# Shaping a nanobody against a conjugal transfer protein

The target is a conjugal transfer protein from Nocardioides albidus.

Target sequence: MARHPATPTHLSDMQSRHMRITMKRRAWEAIRSEVAAAPDDLETGGILLGKDTNGGVTISVAGDPGPNAVHEPTRFLRDLNHAQRVAAAGWEHDQSVWVGEWHTHPRSNPVPSPIDIDSYLRHLADDELEFDCFISIIVSPSYEPAVAACWVVTRDAATLTPLTIESDTA

Starting nanobody, numbered sequentially along the chain: DVQLQESGGGLVQAGGSLRLSCAASGSIESFISIGWWRQAPGKEREFVARIILNEPTDLADSVKGRFTISIDSAENTLALQMNRLKPEDTAVYYCFAWSEYFYWGQGTQVTVSS

Every structure and every effect on binding described here is a computational prediction, with nothing measured.

## The CDR1 and CDR2 side

Round 1 makes three replacements in the binder: I to Y at position 32, I to A at position 52 and D to E at position 58. Afterward, predicted affinity is higher. Binder I32 only grazes target V111, whereas the larger, aromatic Y32 rests against target W151. The longer binder E58 reaches target P114, which D58 hardly meets.

There are losses too: binder A52 gives up the packing of I52 on target V111, and binder R50 loses its hydrogen bond to the target P112 backbone. The new contacts may outweigh these, though no single replacement can take the credit. This variant becomes the baseline.

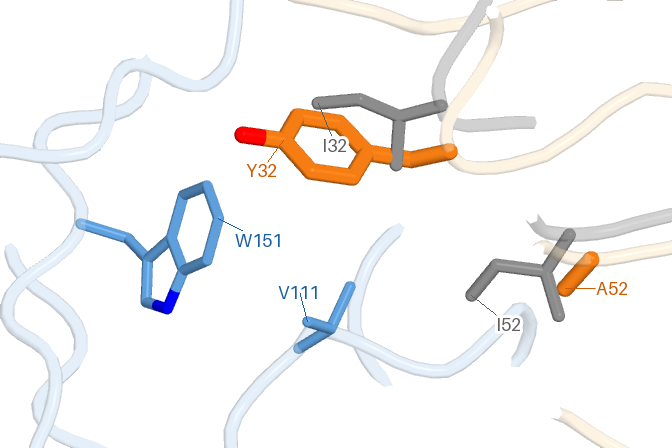
I to Y at position 32 and I to A at position 52, with old side chains gray, new ones orange, and target V111 and W151 blue. Each close-up shows one of several predicted models, with close polar atoms joined by dashes; only those that persist from model to model count as bonds in the text.

## CDR3 between the target's helix and loop

Round 2 combines E to D at position 58 with F to V at position 102, and this variant is predicted to bind far worse. In the baseline, binder F102 lies against target I117 and L121 on a helix, and against target V153 and R155 through A158. Its backbone also hydrogen bonds to that of target D156. Valine is probably too short to span this site, but the variant has no reliable modelled pose to confirm that.

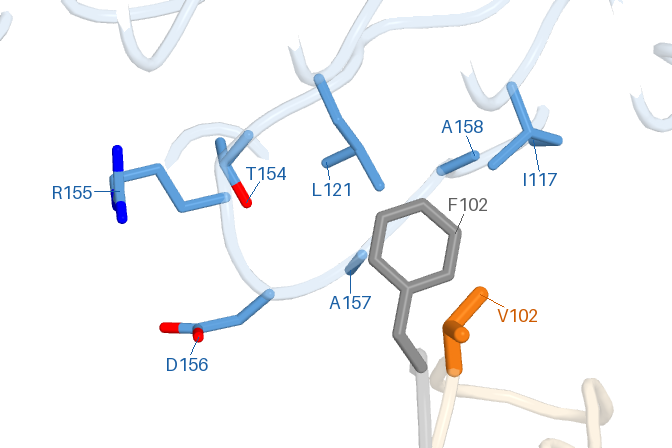
F to V at position 102, overlaid on the baseline pose, with target I117, L121 and D156.

If round 3's pair, Y to T at position 32 and F to I at position 102, is tested, it is expected to come out far behind the baseline. The binder loses the rings that meet target W151 and the helix. Isoleucine is still hydrophobic, so shape may matter as well as greasiness, although the new contacts are uncertain.

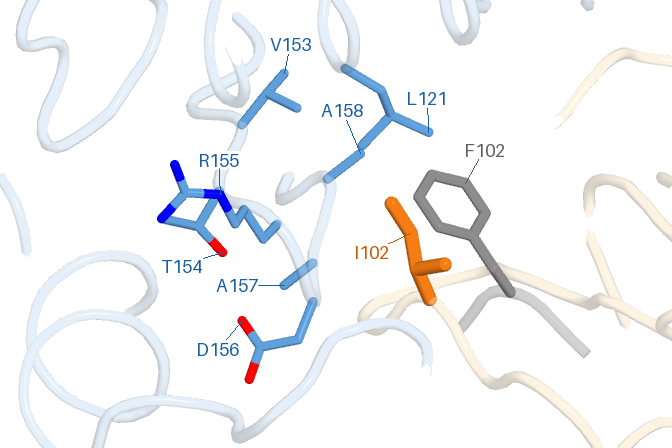
F to I at position 102, with target L121, V153 and R155.

For binding, round 4's set of W to Y at position 98, Y to D at position 101 and F to L at position 102 is predicted to be strongly detrimental. In the baseline, binder W98 covers target V111, P112, W151 and A158, while binder Y101 leans on target A157. The variant cannot be placed with confidence, but shrinking three aromatic side chains plausibly removes too much packing surface.

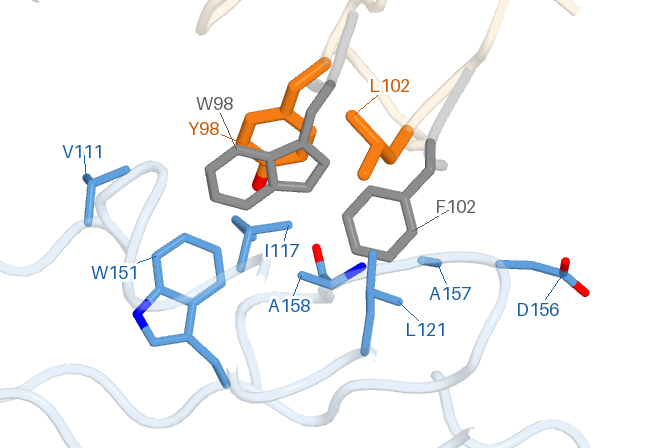
F to L at position 102 and W to Y at position 98, overlaid on the baseline pose, with target V111, I117, L121 and W151.

After round 5's replacements, Y to L at position 32, E to L at position 100 and F to L at position 102, computed affinity is much lower. Baseline E100 touches target T159 and pairs its backbone with target A158. Leucine could keep that bond, but it cannot copy the flat rings at binder positions 32 and 102. With no dependable pose, the cause remains open.

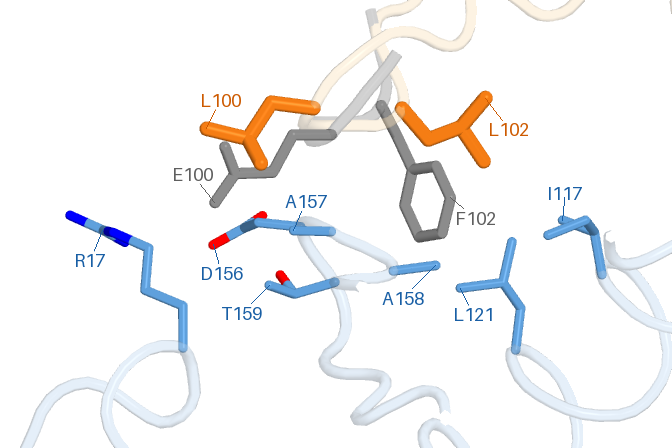
F to L at position 102 and E to L at position 100, overlaid on the baseline pose, with target I117, A158 and T159.

Round 6 tries E to W at position 58 and F to A at position 102, and the modelled variant binds far worse. Its arrangement on the target is unresolved. Alanine would leave the phenylalanine site mostly empty, and tryptophan may be too bulky beside target P114.

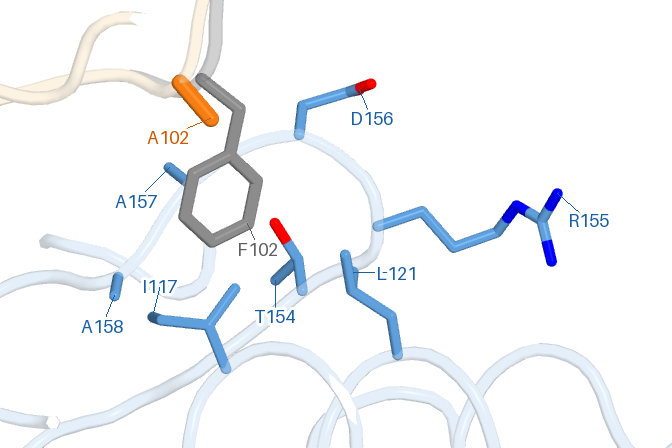
F to A at position 102, overlaid on the baseline pose, with target I117, L121 and A158.

## The CDR3 edge and its CDR2 partners

In round 7, E to N at position 100 with Y to M at position 101 is expected to finish behind the baseline. Binder F102 is retained, yet no trustworthy pose emerges. The original side chains meet target T159 and A157, and they may help seat CDR3 along that edge.

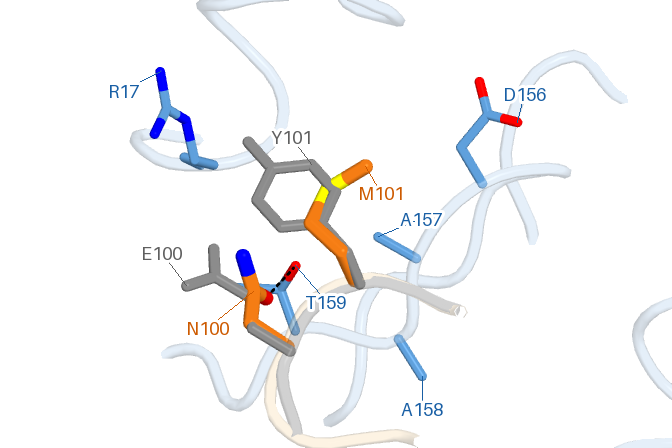
E to N at position 100 and Y to M at position 101, with target A157, A158 and T159.

Round 8's R to Q at position 50 and Y to D at position 101 are together computed to be very harmful to binding. In the baseline, R50 contacts target P114 and Y101 contacts target A157, but where their successors sit is unclear. An aspartate close to target D156 could introduce charge repulsion.

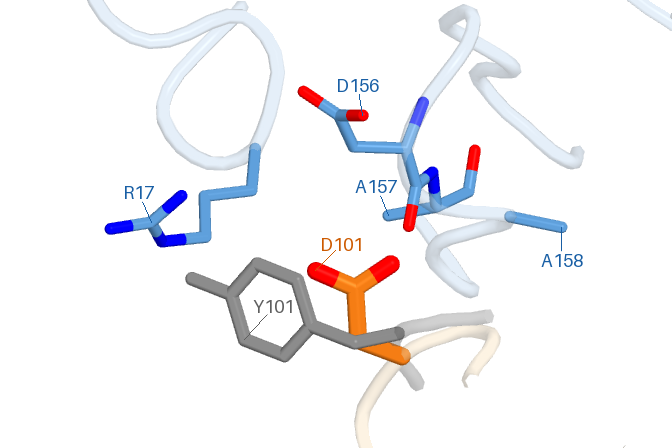
Y to D at position 101, overlaid on the baseline pose, with target D156 and A157.

After E to D at position 58 and F to Y at position 102 in round 9, predicted affinity falls sharply. Aspartate shortens the reach toward target P114, while tyrosine brings a hydroxyl to a largely nonpolar site. Either could hurt, and the modelled complex is too uncertain to separate them.

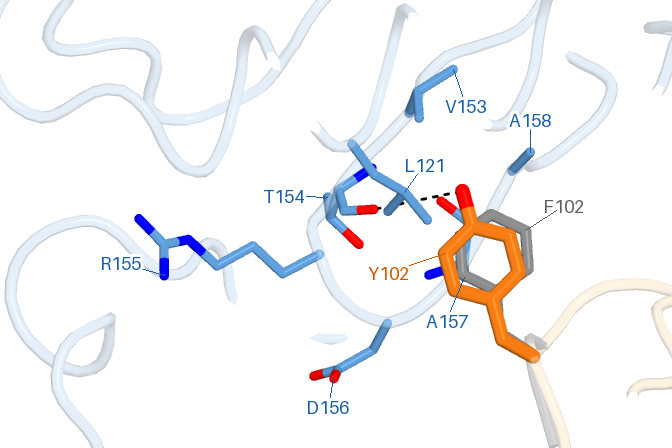
F to Y at position 102, with target L121, V153 and T154.

Round 10's variant, E to Y at position 55 with Y to V at position 101, is predicted to bind worse. It removes the binder carboxylate that hydrogen bonds to target N109 and the ring beside target A157. No clear pose shows what replaces those contacts. The round 1 design remains the baseline.

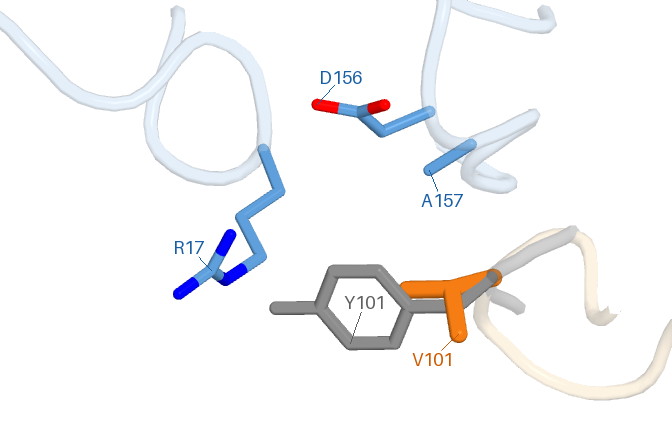
Y to V at position 101, overlaid on the baseline pose, with target R17, D156 and A157.

## Around target P112 and P114

If tested, round 11's R to G at position 50 with W to F at position 98 is expected to come out far ahead of the baseline. Binder G50 only brushes target P114. Binder F98 gives up tryptophan's contact with target V111 and its hydrogen bond to the target A158 backbone, but keeps packing against target P112, W151 and A158 and adds I117.

Elsewhere, binder S33 now meets target P114, binder F47 meets target I115, and binder W37 hydrogen bonds to target D118. Trimming two bulky residues may let the helix settle against the nanobody. Both replacements enter the baseline.

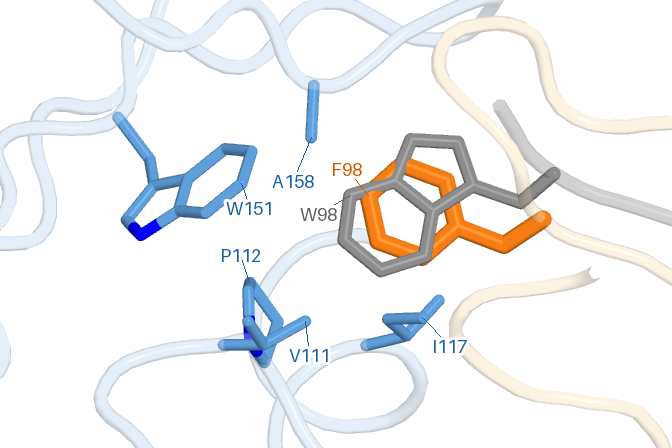
W to F at position 98, with target P112, I117, W151 and A158.

## CDR3 along target D156 to A158

Round 12 brings E to G at position 100 and Y to R at position 101, which together are predicted to benefit binding. Binder G100 keeps the backbone bond to target A158 but loses the salt bridge that E100 makes with target R17 in the baseline. Binder R101 only skims target D156 and A157, while binder W104 gains contact with target L121.

These contacts do not fully explain the gain. Glycine's flexibility or a positive charge near target D156 might contribute. Both replacements are carried forward.

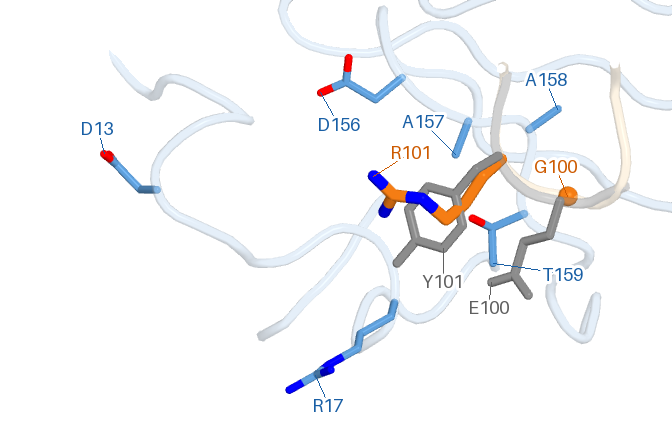
E to G at position 100 and Y to R at position 101, with target R17, D156 and A158.

After round 13's S to Y at position 33 and F to W at position 102, modelled affinity is much lower. Binder Y33 still meets target P114, and binder W102 keeps phenylalanine's partners while adding a hydrogen bond to the target R155 backbone. However, binder E58 loses its packing and hydrogen bond with target I115. The added bulk may shift how the helix sits.

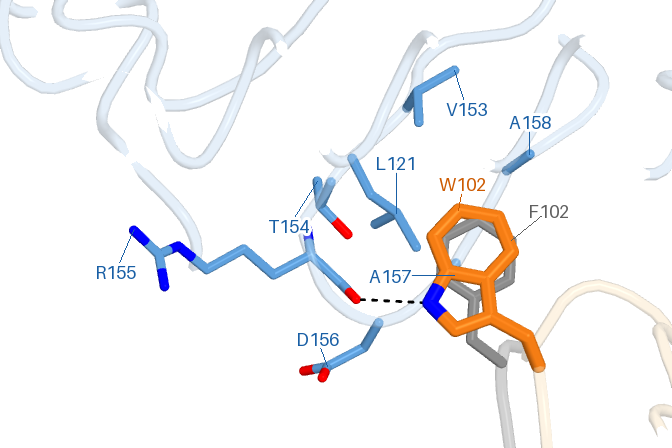
F to W at position 102, with target L121, V153 and R155.

Round 14 pairs G to I at position 100 with R to V at position 101, giving a variant computed to bind far worse. The backbone bond to target A158 and the glancing contacts with target D156 and A157 persist, so contacts offer no explanation. Two adjacent beta-branched residues may strain the binder's loop, or the lost charge may matter.

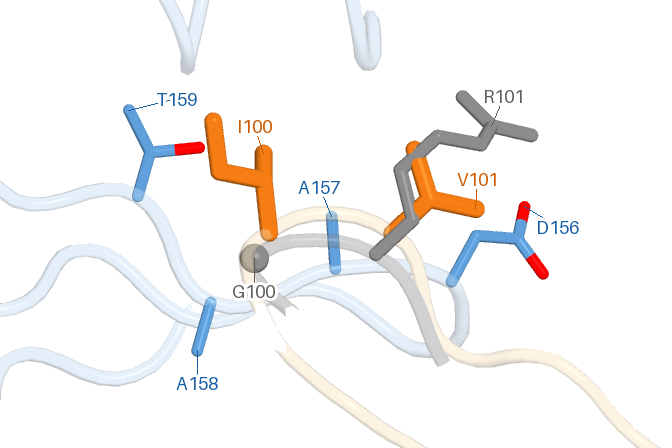
G to I at position 100 and R to V at position 101, with target D156, A157 and A158.

In round 15, F to Y at position 96 with F to Y at position 102 is expected to land far behind the baseline. Binder F96 presses on target I117, whereas Y96 merely grazes target P114. Binder Y102 gains hydrogen bonds to the backbone of target T154 and A157 but loses target V153, and the bond between binder W37 and target D118 disappears. The new polar contacts apparently fail to repay the disturbed packing.

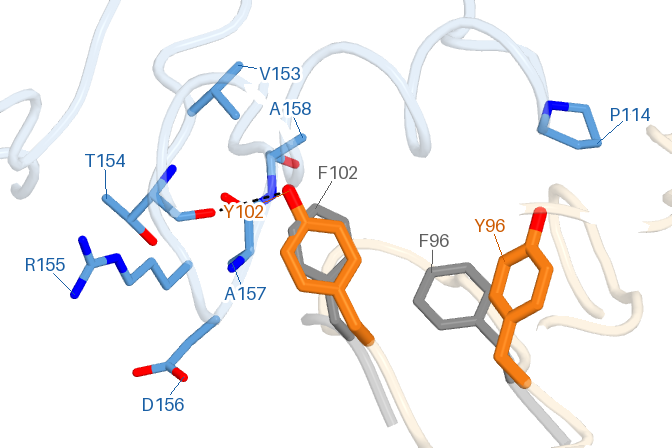
F to Y at positions 96 and 102, with target P114, V153, T154 and A157.

## The whole interface

The best design is the round 12 baseline, predicted to bind far better than the start. It carries Y32, A52 and E58 from round 1, G50 and F98 from round 11, and G100 and R101 from round 12.

Final sequence: DVQLQESGGGLVQAGGSLRLSCAASGSIESFYSIGWWRQAPGKEREFVAGIALNEPTELADSVKGRFTISIDSAENTLALQMNRLKPEDTAVYYCFAFSGRFYWGQGTQVTVSS

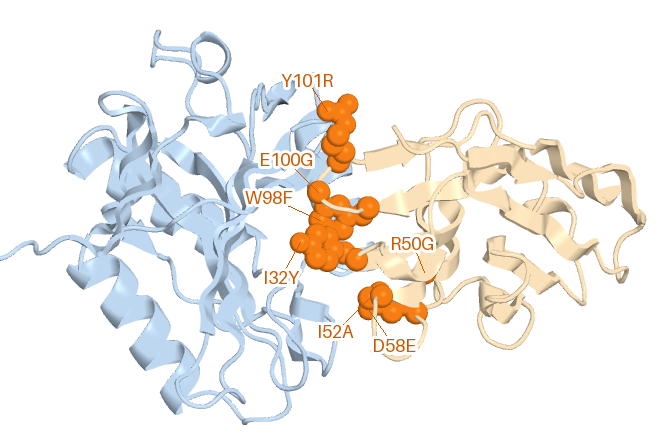
The final complex, with the target pale blue, the binder pale orange and side chains that differ from the start as orange spheres.

The predictions favor a nonpolar core of binder F96, F98 and F102 around target I117, with binder W104 against target L121. Every variant that replaces F102 fares far worse, though each also carries another replacement. Backbone hydrogen bonds from binder positions 100 and 102 to target A158 and D156 secure one edge. Across the site, binder S33, W37, F47 and E58 hold the helix at target P114, I115 and D118, while binder Y32 now rests on target V111.

The predictions also favor less bulk at binder positions 50 and 98 together, and glycine followed by arginine at 100 and 101. They argue against aliphatic, larger or hydroxyl-bearing side chains at 102, and against aspartate or valine at 101, at least in the combinations tried. Extra hydrogen bonds appear to be a poor trade here when they come with disturbed packing on the target's helix.